# Side-chain swaps in a minibinder against FabZ

The target was 3-hydroxyacyl-[acyl-carrier-protein] dehydratase FabZ from Planctomycetota.

Target sequence: MRFWLLDSIESFTPDEELVAVKNVSYSEEYLQDHFPEFPVLPGVFMLEAATQAAAWLMRLTDDLADTVIVLREAKNIKYANFVQPGQKLRVTVRQLKKDERFATFKVEGLVDEAATLSGRIVLERYSLADTDPLQESTDQKVRGYLSKVARAIAKPEMLPANVRVV

Starting binder sequence: GPASENTRRKSITLDGINFTFEYDPDEDVIRVYGPNGHPYDAVELVQMLKEYGITDPEEAREVLQRLYAAFDEFEARLEANQ

Structure prediction before any mutation:
Amino acid sequence: MRFWLLDSIESFTPDEELVAVKNVSYSEEYLQDHFPEFPVLPGVFMLEAATQAAAWLMRLTDDLADTVIVLREAKNIKYANFVQPGQKLRVTVRQLKKDERFATFKVEGLVDEAATLSGRIVLERYSLADTDPLQESTDQKVRGYLSKVARAIAKPEMLPANVRVV
Amino acid sequence: GPASENTRRKSITLDGINFTFEYDPDEDVIRVYGPNGHPYDAVELVQMLKEYGITDPEEAREVLQRLYAAFDEFEARLEANQ
């Protein structure tokens, strides 16, 4: 959770869709060398980027209410292309359904307009205070941190009113 | 029934490597199996291709794209039969 992959959020429509970008650099130590002299972004990091994008769709929609968002299921995931240093992974997540605890998303990733990642994911979401009211102060610290990240990757018009105030 | 089980599984061969798709109705997922009957998730497929002699990244990309085109065709046939 401490490792943020997304560089920017390009578009956001509450409860519907978010598009985010990951720029892949040569300095990233987790690049895999499956083939000689052909480093690639591992598929697990593509899935993590999509998971973070879906989490931000929920976070921006709900004014950072959920302080814990975790991947529960990944279904029919496909890695149909490689992502190399110097390329940009563009991830689109679309909310299919959402209830008080879970949300389901269709995820898609492109590199140079070629399909690279696709599938469906289910995320679980909650705040610590939902089960332990004494954790409300911890939740507020987490929201403060999330506010700083949101300001760094989202456009001002995407931010909740409480995040825009500095 | 027996006809349903036959439509829930399909094998293909790509560059001499046999793959099997199997629909799991309980989990609502399509599983991909390699030649020895081992399930491979999407992360593991590149390493498996290398183990079966596909050591060129362009060839690996082409096999993955053909595999996932067949995956999509299999999924579409499942939906048409439901």

All structures and outcomes were predicted by computation, not measured by experiment.

## Candidate 1

The p.Ala42Met, p.Val46Gln, p.Ile54Val and p.Arg61Gln variant of the binder lost much of its predicted affinity. In the parent sequence, binder Val46 lay against target His34, Phe35 and Phe82, a ring-rich patch that may suit polar glutamine poorly. The variant had no reliable pose to confirm this, and the swaps were discarded.

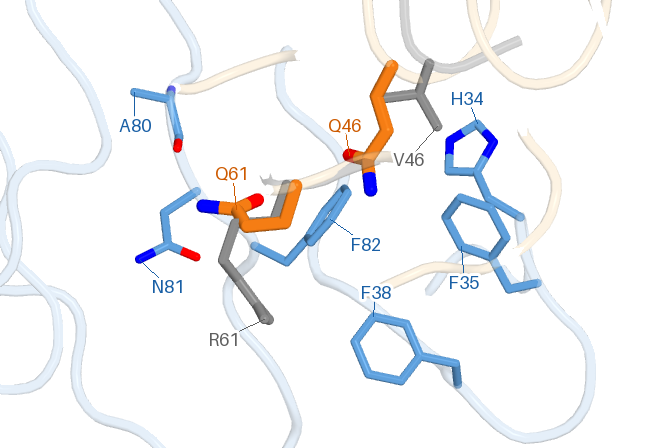
Swaps p.Val46Gln and p.Arg61Gln on the parent pose near target His34, Phe35, Asn81 and Phe82, with old side chains gray, new ones orange and target residues blue. These views use one predicted model apiece and draw its polar contacts as dashes; the description keeps to bonds found in a majority of the models.

## Candidate 2

With p.Gln47Glu, p.Arg61Lys, p.Leu64Val and p.Glu75Asp in place, the binder was predicted to bind far more loosely. Binder Arg61 had hydrogen-bonded to target Asn81, and binder Leu64 had rested on target Phe82. Shorter replacements might have missed these partners, although the new contacts were uncertain.

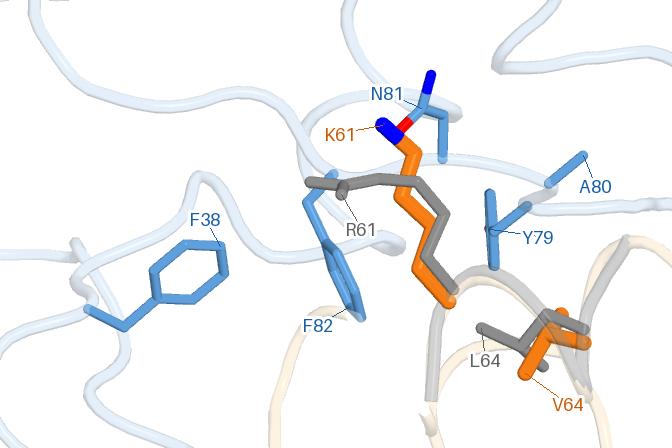
Swaps p.Arg61Lys and p.Leu64Val on the parent pose, near target Asn81 and Phe82.

## Candidate 3

For p.Gln65Glu, modelled binding got much worse. Binder Gln65, in helix 3, had only grazed target Ala80 and Asn81. Glutamate is nearly the same shape, so its charge or its lack of a hydrogen-bond donor was the likely difficulty.

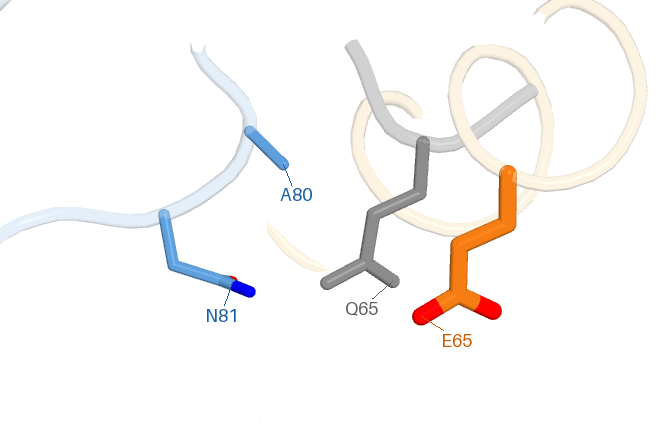
Swap p.Gln65Glu beside target Ala80 and Asn81.

## Candidate 4

Modelling p.Asp28Ser, p.Val29Leu, p.Val43Ala and p.Val46Ile suggested far poorer binding. On binder strand 3, Asp28 had formed a salt bridge with target Arg120, while Val29 had leaned on target Lys75. Neutral serine could not preserve that charge pair, but its share of the loss was not isolated.

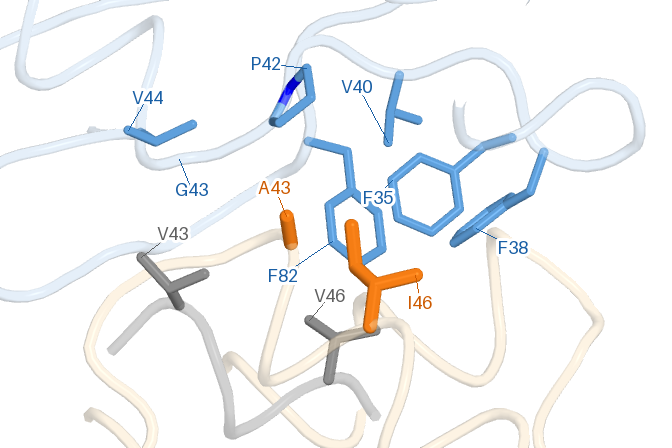
Swaps p.Val46Ile and p.Val43Ala near target Phe35, Val44 and Phe82.

## Candidate 5

Variant p.Glu75Asp, assessed against the target, showed a large loss in predicted affinity. Binder Glu75, in helix 3, had only just reached target Asn76. Aspartate kept the charge but was one methylene shorter, so reach may have mattered, though so faint a contact hardly explained the size of the loss.

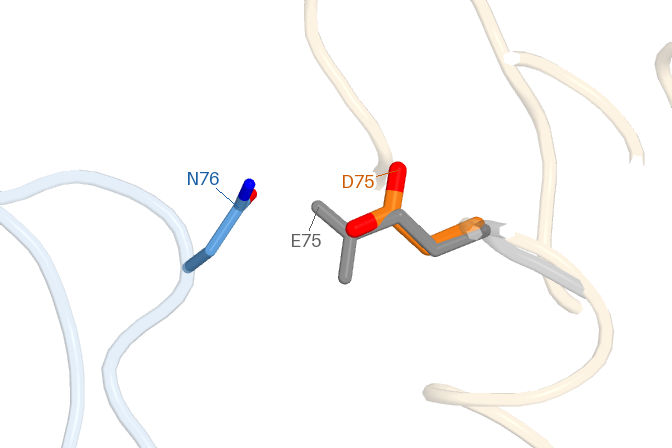
Swap p.Glu75Asp on the parent pose, beside target Asn76.

## Candidate 6

The p.Tyr68Phe variant lost a great deal of computed affinity. Binder Tyr68, in helix 3, had lain across target Lys78, Tyr79 and Ala80. The swap removed only the hydroxyl, implying that a polar tip suited this loop, although no hydrogen bond to the target had been identified for it.

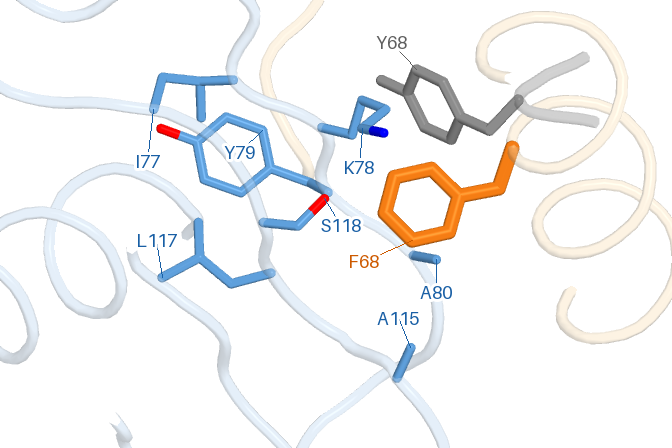
Swap p.Tyr68Phe beside target Lys78, Tyr79 and Ala80.

## Candidate 7

Once p.Val43Ile, p.Asp56Glu, p.Phe71Ile and p.Asp72Asn were introduced, the binder was expected to bind much more loosely. Target Lys78 had received both packing from binder Phe71 and a salt bridge from binder Asp72. Removing the ring and the charge together plausibly left that lysine poorly partnered.

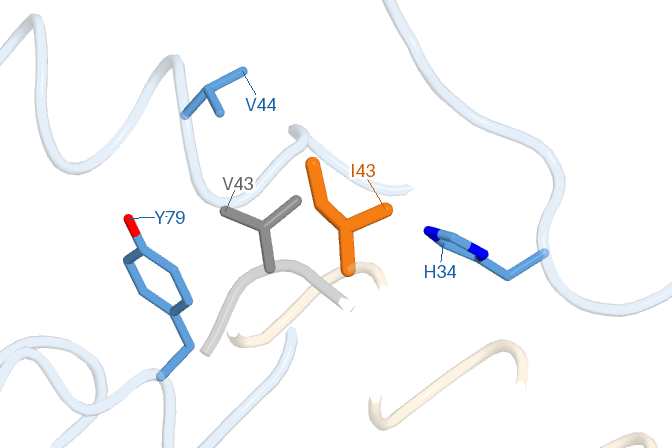
Swap p.Val43Ile on the parent pose, near target His34, Val44 and Tyr79.

## Candidate 8

In the case of p.Val46Ala, p.Ala60Phe, p.Leu64Ile and p.Phe71Met, predicted binding worsened sharply. Binder Val46, Ala60 and Leu64 had together covered target Phe35 and Phe82. The replacements were all nonpolar, pointing to a problem of shape, but no dependable complex emerged to show it.

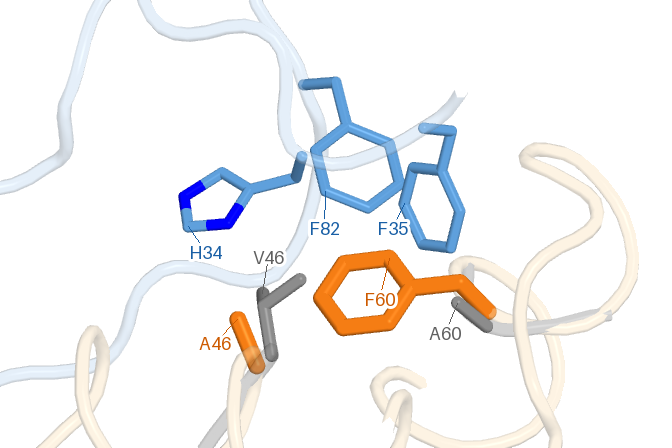
Swaps p.Val46Ala and p.Ala60Phe on the parent pose, near target His34, Phe35 and Phe82.

## Candidate 9

Calculations on p.Ala42Thr, p.Thr55Val, p.Phe71Tyr and p.Glu75Phe suggested much poorer binding. Binder Ala42, in helix 2, had sat against target Tyr79. Branched threonine might have crowded that ring or strained the helix, though the changes at binder positions 71 and 75, near target Asn76, could equally have contributed.

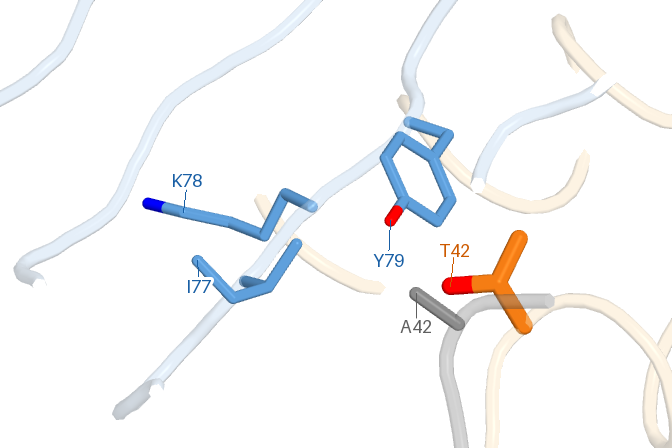
Swap p.Ala42Thr on the parent pose, near target Ile77, Lys78 and Tyr79.

## Candidate 10

The variant with p.Asp28Phe, p.Val46Ile, p.Thr55Trp and p.Arg61Ile showed a steep fall in computed affinity. Hydrophobic residues at binder positions 28 and 61 could supply neither the salt bridge to target Arg120 nor the hydrogen bond to target Asn81. Those losses were a plausible cause, but the new arrangement was unresolved.

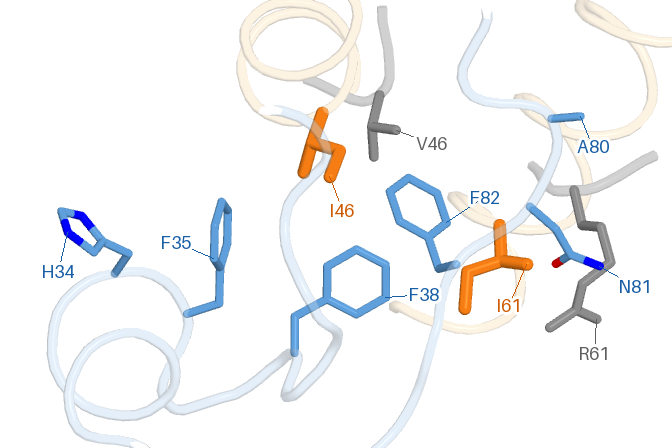
Swaps p.Val46Ile and p.Arg61Ile near target Phe35, Asn81 and Phe82.

## Candidate 11

The p.Ile54Trp variant lost predicted affinity heavily. Binder Ile54, in a loop, had merely brushed target Phe35, so its contacts did not explain the result. The bulky indole may have disturbed the binder's own fold.

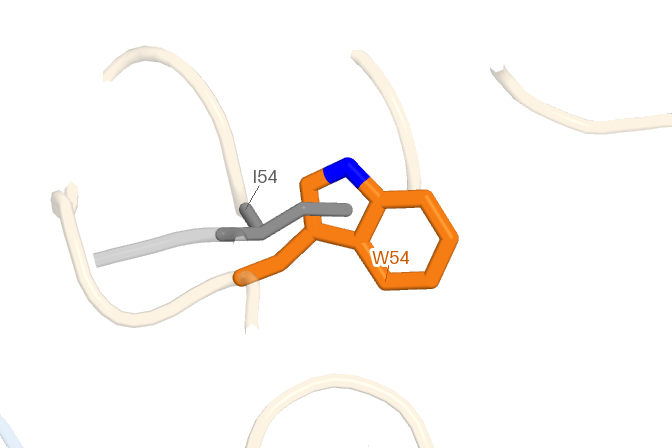
Swap p.Ile54Trp on the parent pose, with no target residue near enough to draw.

## Candidate 12

With p.Gln65Asn, the binder was predicted to bind more loosely, though the loss was smaller than with glutamate. Neither variant could be placed reliably. Together they suggested that binder position 65, near target Ala80 and Asn81, benefited from both the neutral amide and the length of glutamine.

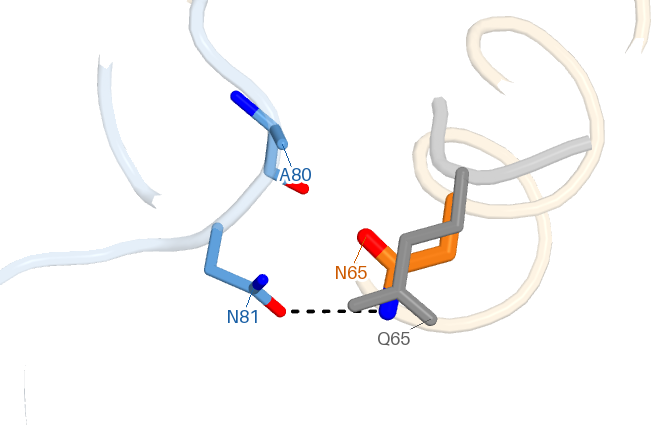
Swap p.Gln65Asn beside target Ala80 and Asn81.

## Candidate 13

For p.Val43Ile, p.Gln47Glu, p.Arg61Leu and p.Tyr68Phe, computed binding got far worse. Removing the hydroxyl of binder Tyr68 had already been costly alone and may have sufficed here. Leucine at binder position 61 also had no side-chain donor for target Asn81.

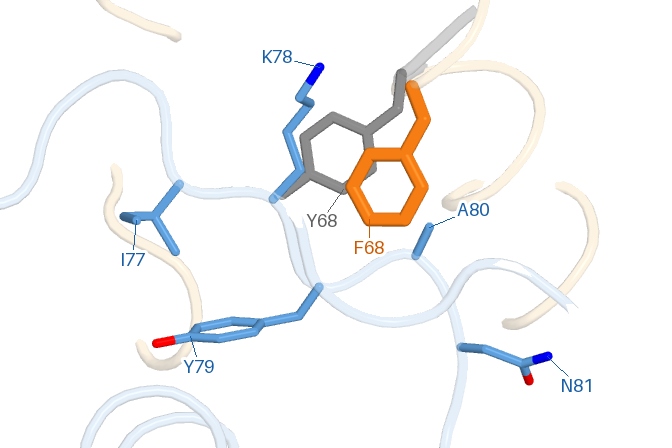
Swap p.Tyr68Phe on the parent pose, near target Lys78, Tyr79 and Ala80.

## Candidate 14

Modelling p.Val46Phe, p.Lys50Leu, p.Ala60Val and p.Tyr68Leu indicated much weaker binding. Binder Lys50, in helix 2, had lain along target His34 and Phe35 and hydrogen-bonded to the His34 backbone. Leucine could not make that bond, and larger residues at binder positions 46 and 60 may have overfilled the same patch.

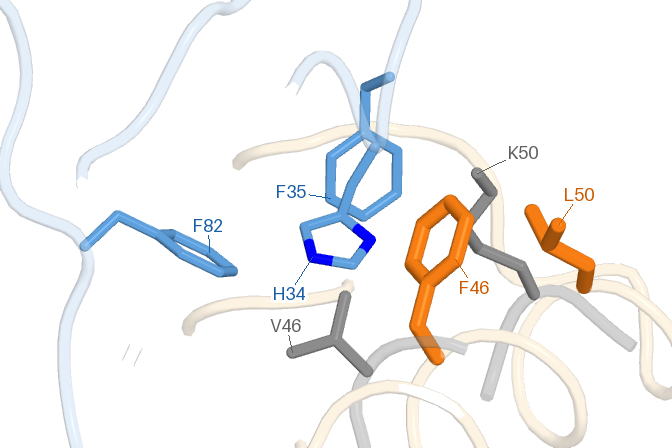
Swaps p.Val46Phe and p.Lys50Leu on the parent pose, near target His34, Phe35 and Phe82.

## Candidate 15

The variant with p.Val29Glu, p.Val43Trp, p.Ala60Phe and p.Phe71Ser showed a large drop in predicted affinity. It put bulky rings where small binder residues had faced target Tyr79 and Phe35, and removed the ring that met target Asn76 and Lys78. Crowding and lost packing were both possible causes. The starting design remained the parent sequence.

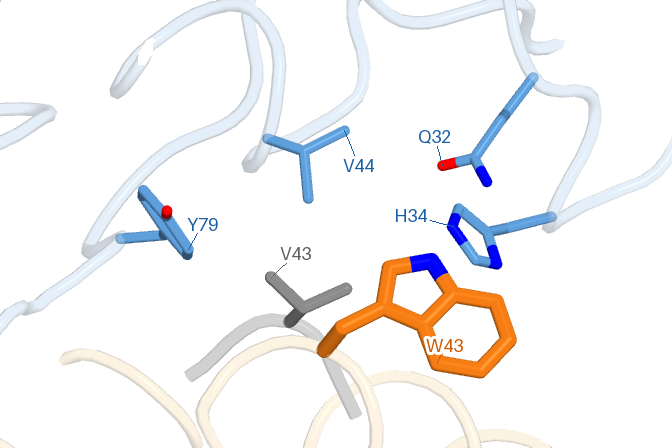
Swap p.Val43Trp on the parent pose, near target His34, Val44 and Tyr79.

## Candidate 16

The p.Glu27Arg, p.Val43Asp, p.Asp56Ser and p.Arg61Gln variant gained greatly in predicted affinity. Binder Val43, in helix 2, had scarcely met target Val44 and Tyr79, whereas Asp43 hydrogen-bonded to the backbone of the former and nestled against the latter. A carboxylate can accept a bond from a backbone amide, which a valine side chain cannot.

Binder Gln61 kept the hydrogen bond to target Asn81 and the contact with target Phe82, and added packing against Asn81. Unchanged binder Gln65 also gained a hydrogen bond to that asparagine, suggesting that compact amides fitted this loop well. In the binder's loops, Arg27 and Ser56 only skimmed target Lys75 and Phe35, respectively, as their predecessors had.

No single swap could be credited, and p.Arg61Gln had also been part of the rejected candidate 1. All four were carried into the new parent sequence.

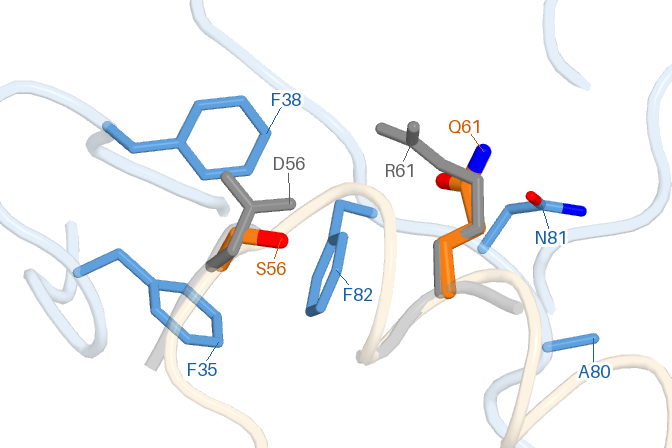
Swaps p.Arg61Gln and p.Asp56Ser near target Phe35, Phe38, Asn81 and Phe82.

## Candidate 17

Once p.Val46Trp, p.Gln61Ser, p.Asp72Lys and p.Glu75Tyr were added, the binder was predicted to bind far more loosely. In the parent, binder Gln61 and Glu75 had hydrogen-bonded to target Asn81 and Asn76, respectively. The swaps probably disrupted these bonds, and they turned the acidic partner of target Lys78 into a like charge. No trustworthy pose resulted, and the parent sequence was retained.

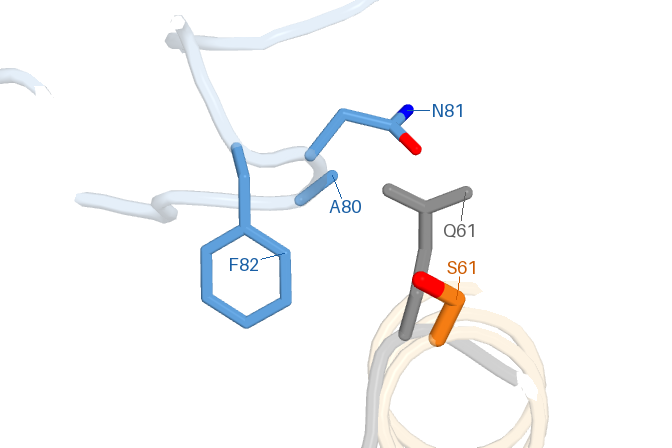
Swap p.Gln61Ser on the parent pose, near target Ala80, Asn81 and Phe82.

## Candidate 18

For p.Glu59Arg, predicted binding got better, and the swap was kept. Binder position 59, in helix 3, had no persistent contact with the target before or after, so contacts did not explain the gain. The charge reversal may have acted through longer-range electrostatics or the binder's own stability.

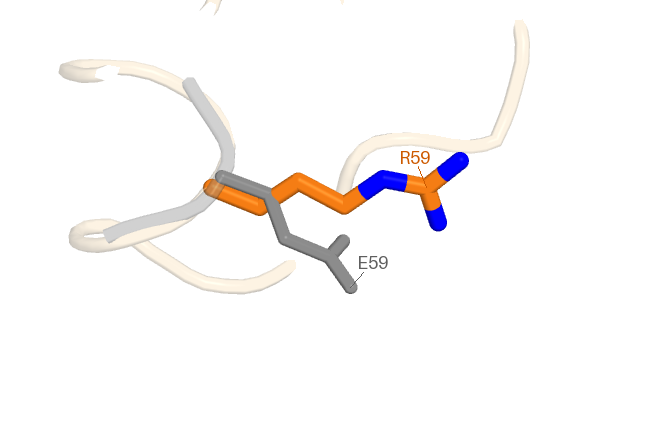
Swap p.Glu59Arg, with no target residue near enough to draw.

## The final design and the target's preferences

Candidate 18 was the best design, with far better predicted binding than the start. It carried p.Glu27Arg, p.Val43Asp, p.Asp56Ser, p.Glu59Arg and p.Arg61Gln.

Final binder sequence: GPASENTRRKSITLDGINFTFEYDPDRDVIRVYGPNGHPYDADELVQMLKEYGITSPERAQEVLQRLYAAFDEFEARLEANQ

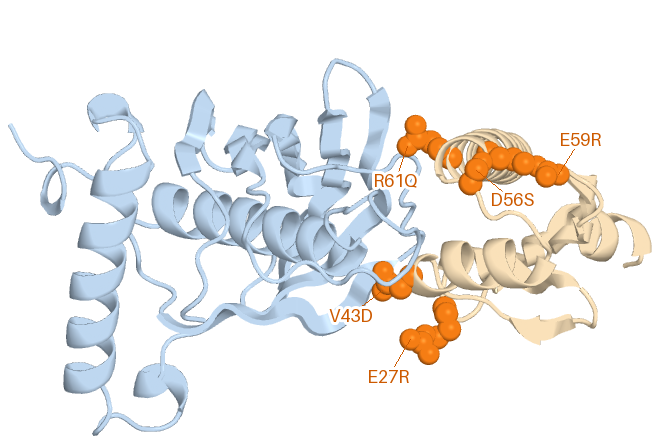
The final complex, with the target pale blue, the binder pale orange and side chains that differ from the start as orange spheres.

The predictions favored small to medium nonpolar residues (binder Val46, Pro57, Ala60 and Leu64) over the patch formed by target Phe35, Phe38 and Phe82, with binder Lys50 bonding to the backbone of target His34. Along target residues 76 to 80, they favored a small Ala42 and aromatic Tyr68 and Phe71 on the binder. Binder Asp43 still lay against target Tyr79, although its hydrogen bond to the target backbone was absent from the final model.

The favored polar contacts joined binder Gln61 and Gln65 to target Asn81, with Gln61 also bonding to the backbone of target Phe82. Binder acids met target bases, Asp28 pairing with Arg120 and both Asp72 and Glu75 with Lys78. Binder Ile30 added a backbone hydrogen bond to target Asn76.

Single swaps argued most directly against shortening binder Gln65 or Glu75, making position 65 acidic, removing the Tyr68 hydroxyl or placing tryptophan at position 54. Less certainly, because those swaps came in groups, the predictions also disfavored bulky rings at binder positions 43, 46 and 60, and the loss of the acids at 28 and 72.